# A helical minibinder on a flavodoxin family protein from Blautia

The starting design was a 66-residue minibinder that laid two helices against a flavodoxin family protein from Blautia. Its structures and binding outcomes, here and throughout, came from computation rather than measurement.

Target sequence: MNEMKKIAMIRSSPHQNGNTNLLADAFIAGAKQTRNEIIDVNLSKENIKYCQGCYGTSSSRSCTKTGICWQTDIMNILLESIRQCDVIVFATPVYFYSVSGQLKVFLDRTVPLYGQQYNFKDIYILSASESSSKSAMDGVIKDIEGWMTCFPGTKLAGVIYGTGILSPGAVKSQRKLLDDATQMGQSI

Starting binder: VRDWKDNIYEKAEEKFFKRYKPYREEERERRRRGGDDDDEDEPRKFRIEDFKKMKENMAKFERFIQ

Backbone model:
């Protein structure tokens, strides 16, 4: 019997039935077959502000020392929930061979976690693109692995990547890809 | 046994209170210290309005928990 895990699903596509959101749904369906607790957030539906780079003017009230940002959006509560998670799943489209801008804004806003204890170790990536080449994913992986070097103890535990996905929702007919995402969620 | 949601909210509130005193308490302490201007160098203070916004965000956050 698997121990209960705390999972953060971080979605960044604005399209409800978009391809990466369908992959995220499949992952969650798998993860819910066992007793897990899940935070499921779509960043595109939240008004998250850019990081302002305040650490260059730091004082004893720097976000790396306090664990909170001065900006009053959802990020402060979201980061506390993520700090307590065992698993983070990033569901991102491939935009210009990279993560979405919305996910990049989120990653930039994780500075308050840098000076804190955190439980997350396993990082998953769910993505899809129109490109037929798996190399289109390399930038997404590099962005997230770069972020992970700032958080020792993390590892890339799995990647689901759909290639040649030519229209919104086309992943729906990709049974093996959806089954792989569901199996990955089950394996947590 | 307290659920995960309540723990998240409690920890977020703890960080807020550790970093900042309520505005009224800060003003009383400033007067006791003789009105030192050191507080003017502190960027981006949390205020009571910021605490209220945090509580609003907590209410929004509940819909993300599965």
């Amino acid at each position: 019997m698997n121990e209960m895990k705390k999972i953060a699903m971080i979605r960044s596509s604005p399209h409800q039935n978009g391809n990466t959101n369908l992959l995220a749904d499949a992952f969650i369906a798998g993860a819910k077959q066992t007793r897990n607790e899940i935070i499921d957030v779509n960043l595109s539906k939240e008004n998250i502000k850019y990081c302002q780079g305040c650490y260059g003017t730091s004082s004893s009230r720097s976000c790396t020392k306090t664990g909170i940002c001065w900006q009053t959006d959802i990020m402060n509560i979201l980061l506390e929930s993520i700090r307590q998670c065992d698993v983070i799943v990033f569901a991102t489209p491939v935009y210009f061979y990279s993560v979405s801008g919305q996910l990049k804004v989120f990653l930039d806003r994780t500075v308050p976690l840098y000076g804190q204890q955190y439980n997350f170790k396993d990082i998953y990536i769910l993505s899809a693109s129109e490109s037929s080449s798996k190399s289109a994913m390399d930038g997404v992986i590099k962005d997230i692995e770069g972020w992970m070097t700032c958080f020792p103890g993390t590892k890339l535990a799995g990647v689901i990547y759909g290639t040649g996905i030519l229209s919104p929702g086309a992943v729906k007919s990709q049974r093996k890809l959806l089954d792989d995402a569901t199996q990955m969620g089950q394996s947590i | 046994v307290r659920d995960w949601k309540d723990n998240i909210y409690e920890k977020a509130e703890e960080k807020f209170f550790k970093r900042y005193k309520p505005y009224r308490e800060e003003e009383r302490e400033r007067r006791r210290r003789g009105g030192d201007d050191d507080d003017e160098d502190e960027p981006r203070k949390f205020r009571i309005e910021d605490f209220k916004k945090m509580k609003e965000n907590m209410a929004k956050f509940e819909r993300f928990i599965q």

Both binder helices met the target helix running from I74 to Q84. From the first, W4 lay against target K6, E37, I39, Q84 and C85, while K15 formed a salt bridge with target E80. From the second, F61 rested on target I39, I74, I77, L78 and S81. Binder F64 and Q66 made backbone hydrogen bonds to the target strand at D40 and I38.

Each mutant was made from, and compared with, the best design so far, called the working design.

## The two ends of the first helix

W4H/K15Y/E42Q was predicted to impair binding severely. The model found no reliable placement for this mutant. It shrank the ring at binder position 4 and removed the charges that had paired K15 with target E80 and E42 with target R61. Any of these changes could have been responsible, and none was kept.

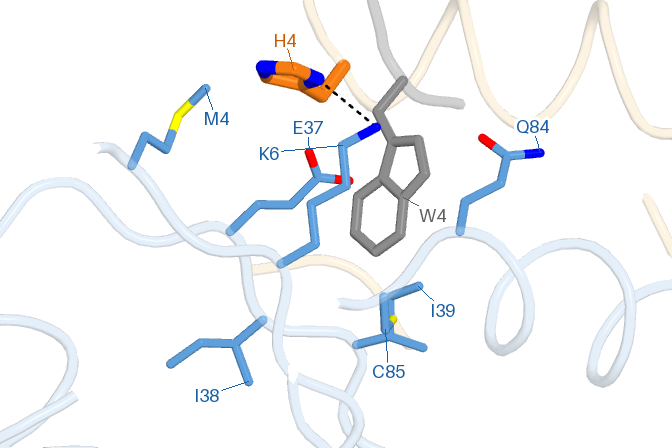
W4H beside target K6, E37, I39, Q84 and C85, with the old side chain gray, the new one orange and target residues blue. Here and below, any dashes link polar atoms that lie close in one sampled model; the text follows the consensus of the predictions, so the two can differ.

With P22L, the modelled interface improved. The proline had made no lasting contact, whereas leucine packed against target S60. Binder R19 also gained packing on S60 and hydrogen bonds to the backbone of target S60 and I68. Proline cannot donate a helical hydrogen bond, so replacing it may have helped the helix settle against the target. This mutant became the working design.

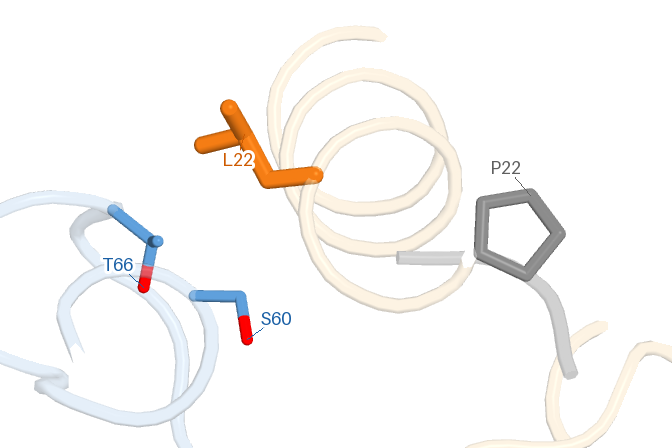
P22L near target S60 and T66, with the old binder superimposed on the new pose.

The calculation strongly disfavored W4L, which was dropped. No dependable pose remained. Tryptophan had spanned target K6, E37, I39, Q84 and C85 and hydrogen-bonded to Q84. Leucine is also hydrophobic, so the site probably required the breadth of the indole ring, and perhaps its hydrogen bond.

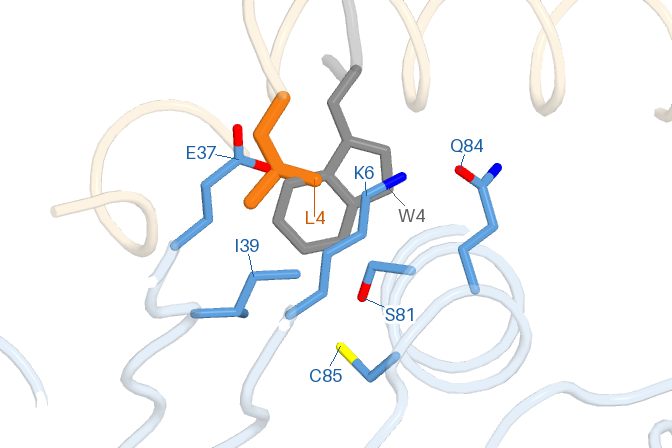
W4L among target K6, E37, I39, S81, Q84 and C85.

N7S/P43A was more likely to bind, by the model. Binder N7 had hydrogen-bonded to target Q84; serine kept such a bond and added another through its backbone. Nearby, W4 extended its packing to target I38 and S81, suggesting that the shorter neighbor allowed a closer fit. Position 43 made no steady contact before or after, but alanine may have suited the second helix better than proline. The two effects could not be separated, and both substitutions entered the working design.

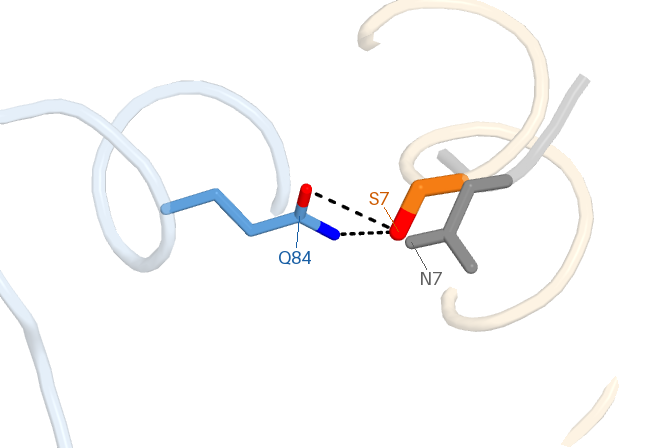
N7S beside target Q84.

## The second helix and its tail

R44P was predicted to be harmless but offered no gain. Binder R44 no longer touched the target consistently in the working design, so there was little contact to lose. Proline packed against target W70, too small a benefit, apparently, to matter. The arginine stayed.

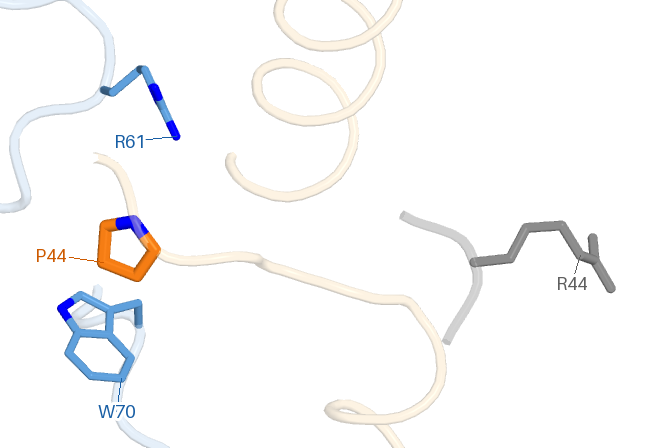
R44P near target R61 and W70, with the old binder overlaid on the new pose.

A12R/F64H/Q66E was much less likely to bind, by the model, and was set aside. Its position on the target could not be established. Binder A12 had only grazed target I68, N76, I77 and E80, and arginine may have crowded that space. Histidine brought polarity to where F64 had packed on target V41, E46 and I74, while glutamate put a negative charge where Q66 had lain against target D40. Each was a plausible cause.

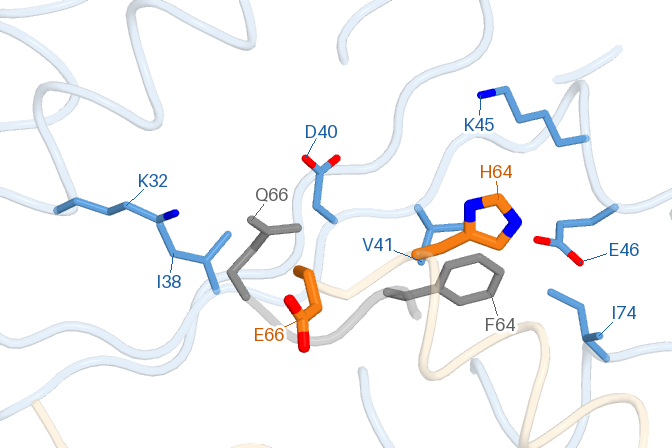
F64H and Q66E near target K32, I38, D40, V41, E46 and I74.

## The first helix along the target loops

K15E/R19H/E26S was predicted to be very harmful. No convincing complex emerged, leaving only the old contacts to reason from. Binder K15 had paired with target E80 and hydrogen-bonded to Q116, so glutamate would have faced a like charge. R19 had stretched across target S60, T66, I68 and W70, and E26 had hydrogen-bonded to the target loop at S58, S59 and S60. Shorter side chains probably could not reach as well. All three original residues were retained.

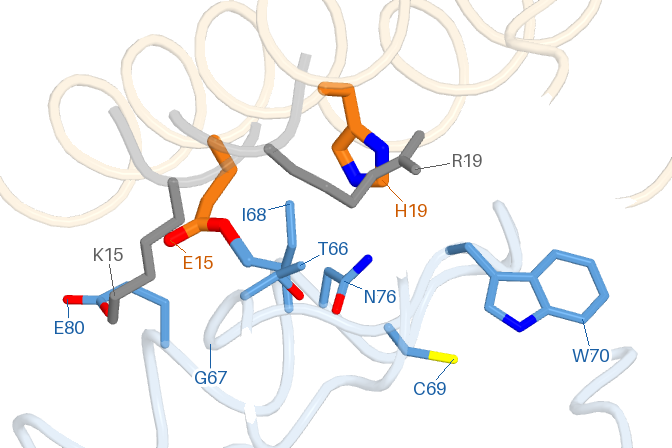
R19H and K15E near target T66, G67, I68, W70 and E80.

The modelled interface deteriorated sharply with K11R/R19I/M58I, and the mutant was discarded. Binder position 11 still packed on target E80, and position 58 on target I77. Isoleucine at 19 kept target S60, I68 and W70 but lost T66. Elsewhere, W4 lost target S81 and K15 its hydrogen bond to target Q116. These modest differences did not explain so large a decline.

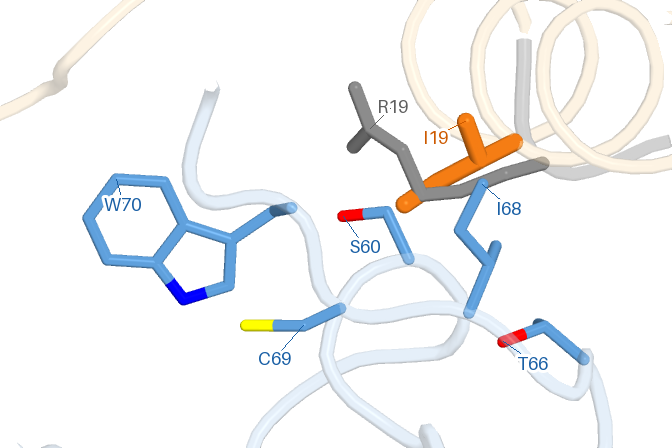
R19I beside target S60, T66, I68 and W70.

## The tail on the target strand

Q66M left predicted binding essentially unchanged. Methionine gave up the glutamine's hydrogen bond to target K32, kept its packing on K32, I38 and D40, and also reached target I28. The backbone hydrogen bond to I38 survived. Extra packing may have offset the lost polar contact, or the backbone may simply have mattered more. The working design kept glutamine.

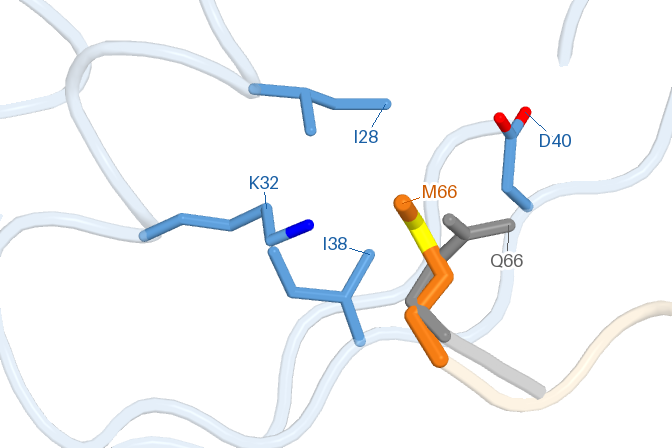
Q66M beside target I28, K32, I38 and D40.

## Around the central target helix

A12R/E26R was heavily disfavored by the calculation. Arginine at 12 did find room, packing on target N76 and I77 where alanine had scarcely touched. Arginine at 26, however, lost all the glutamate's hydrogen bonds to target S58, S59 and S60 and merely brushed K65. Binder R19 and L22 also lost their packing on S60. A carboxylate can accept hydrogen bonds that arginine cannot, so release of this loop was a likely cause, though A12R could have contributed. Neither was adopted.

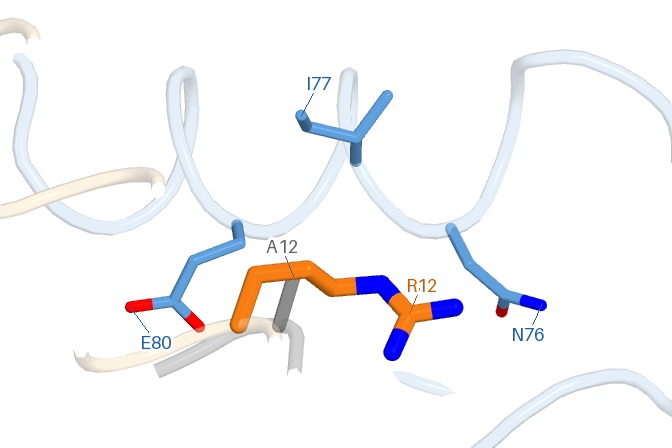
A12R beside target N76, I77 and E80.

For S7K/I8A/M54D, the model predicted greatly impaired binding. It gave no trustworthy pose. Lysine replaced the small serine bonded to target Q84, alanine cut back the side chain resting on target E80 and S81, and aspartate placed a charge near hydrophobic target I77, which binder M54 had lightly touched. The blame could not be divided, and the working design stood.

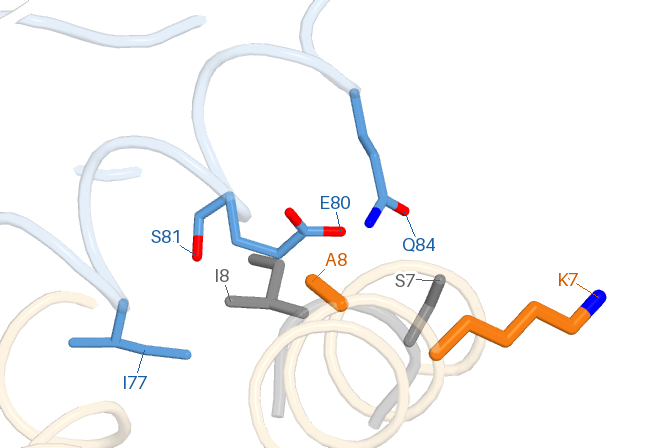
I8A and S7K near target I77, E80, S81 and Q84.

K60E/F61Y was predicted to be harmful and was not kept. Reversing the charge at binder position 60 removed its salt bridge to target E46 and its packing on I74, although binder R63 took up a bridge to E46. Tyrosine at 61 held target I39, I77 and S81 but lost I74 and L78. Its hydroxyl may have fitted poorly in this largely nonpolar patch, but the charge reversal could equally have caused the decline.

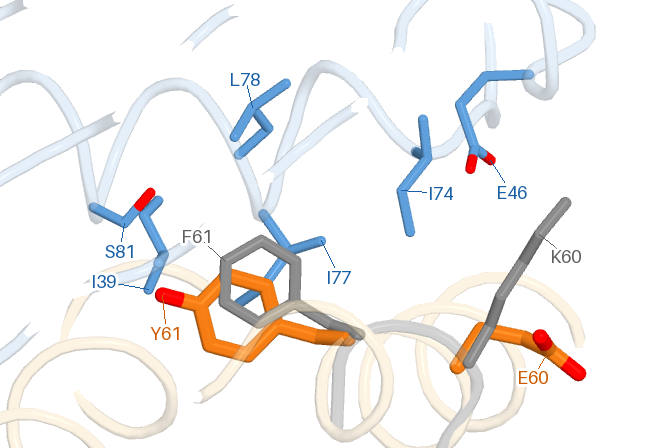
F61Y and K60E near target I39, E46, I74, I77, L78 and S81.

## The contacts beside the target strands

W4L/F64L made the binder less likely to bind, by the model, and was rejected. Leucine at 4 touched only target K6 and E37, giving up I38, I39, S81, Q84 and C85. Leucine at 64 kept target V41 and the backbone bond to D40 but lost E46 and I74. The earlier result for W4L alone pointed to the missing tryptophan as the main cost, though the contacts did not show why the decline was milder here.

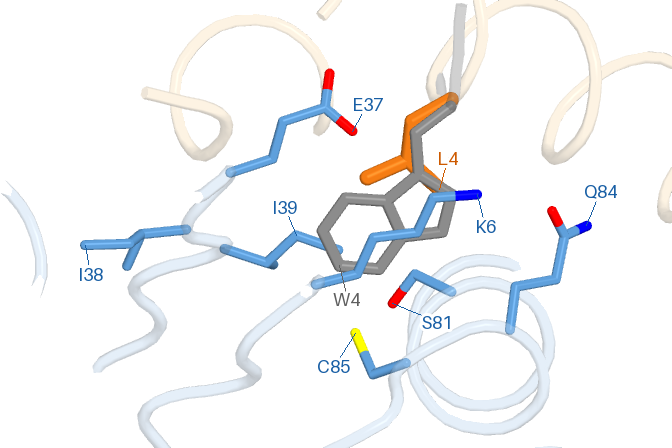
W4L beside target K6, E37, I38, I39, S81, Q84 and C85.

## The rim of the interface

The calculation neither favored nor disfavored K18L. Binder K18 had hydrogen-bonded to the backbone of target K65, while leucine only skimmed K65 and T66. That bond was probably worth little, as is common where water competes for a flexible lysine. The substitution was not carried forward.

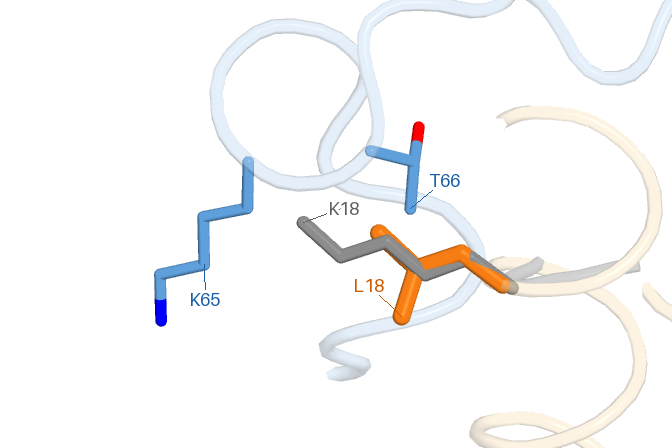
K18L near target K65 and T66.

With Y9K/E42A/F64L, the modelled interface held about steady. Lysine at 9 loosened the tyrosine's contact with target I77, but binder I8 gained packing there. Position 42 had no steady partner either way. Leucine at 64 traded target E46 and I74 for I39, keeping V41 and the backbone bond to D40. An aromatic ring at 64 thus seemed dispensable, at least in this combination. The working design was unchanged.

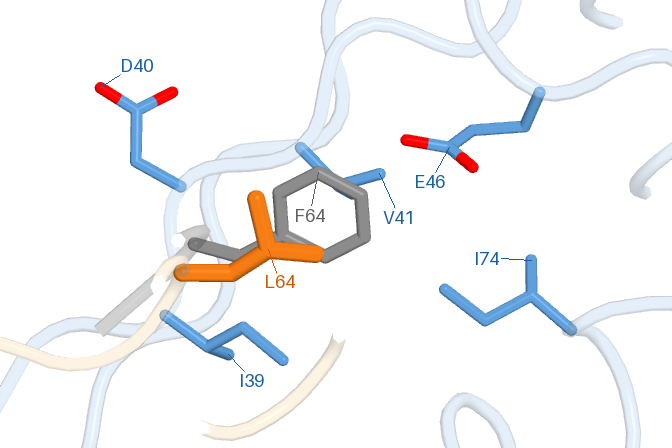
F64L among target I39, D40, V41, E46 and I74.

## Both ends of the central target helix

W4K was predicted to weaken binding drastically and was discarded. The model could not place the binder with any certainty. A slender, charged lysine presumably could not cover the surface that tryptophan had occupied across target I38, I39, S81, Q84 and C85, and target K6 may have repelled it.

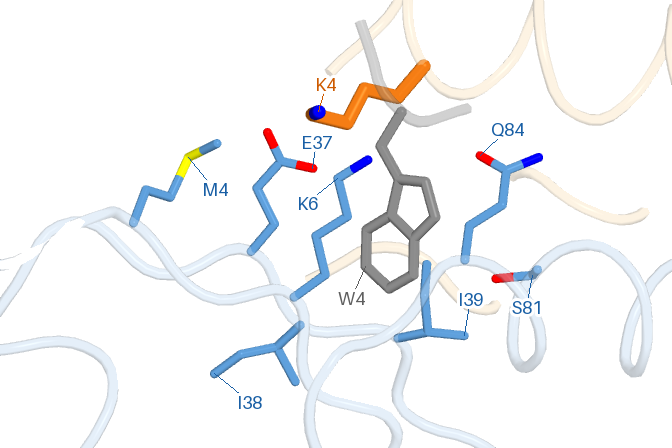
W4K near target K6, E37, I38, I39, S81 and Q84.

E10R/I48E/M54F was favored by the calculation. Binder positions 10 and 48 had no steady target contact before or after. Phenylalanine at 54 packed on target N76 and I77, where methionine had only grazed I77, and binder A12 also came to rest on I77. Binder D50 gained a hydrogen bond to target T72, while N57 lost its bonds to the backbone of target T72 and D73. Fuller burial of I77 was the simplest explanation, although M54F was never tried alone. All three substitutions were kept.

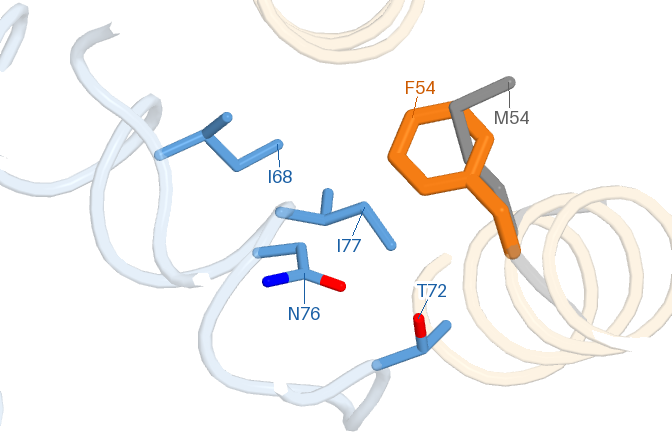
M54F beside target I68, T72, N76 and I77.

## What the target asks of a binder

The best design overall carried N7S/E10R/P22L/P43A/I48E/M54F. It was far more likely to bind than the starting design, by the model, and its interface was predicted with confidence.

Final binder: VRDWKDSIYRKAEEKFFKRYKLYREEERERRRRGGDDDDEDEARKFREEDFKKFKENMAKFERFIQ

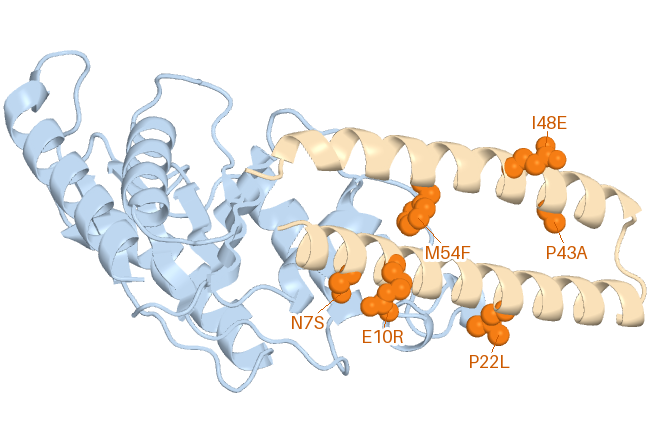
The final complex, with the target pale blue, the binder pale orange and side chains that differ from the start as orange spheres.

The predictions most clearly favored tryptophan at binder position 4, spanning target K6, I39, Q84 and C85, and leucine over proline at 22, against target S60. Evidence from combined substitutions also supported a small polar residue at 7 beside target Q84, and phenylalanines at 54 and 61 around target I77. It likewise suggested keeping positive charges at 15 and 60, facing target E80 and E46, with arginine at 19 and glutamate at 26 on the target's S58–S60 loop.

Binder positions 18, 44, 64 and 66 tolerated certain nonpolar replacements, provided, it seemed, that the tail kept its backbone bonds to target I38 and D40. The predictions argued against replacing W4 with a smaller or charged side chain and, more tentatively, against reversing the charges at 15, 26 and 60 or adding polar groups to the packing around target I74 and I77.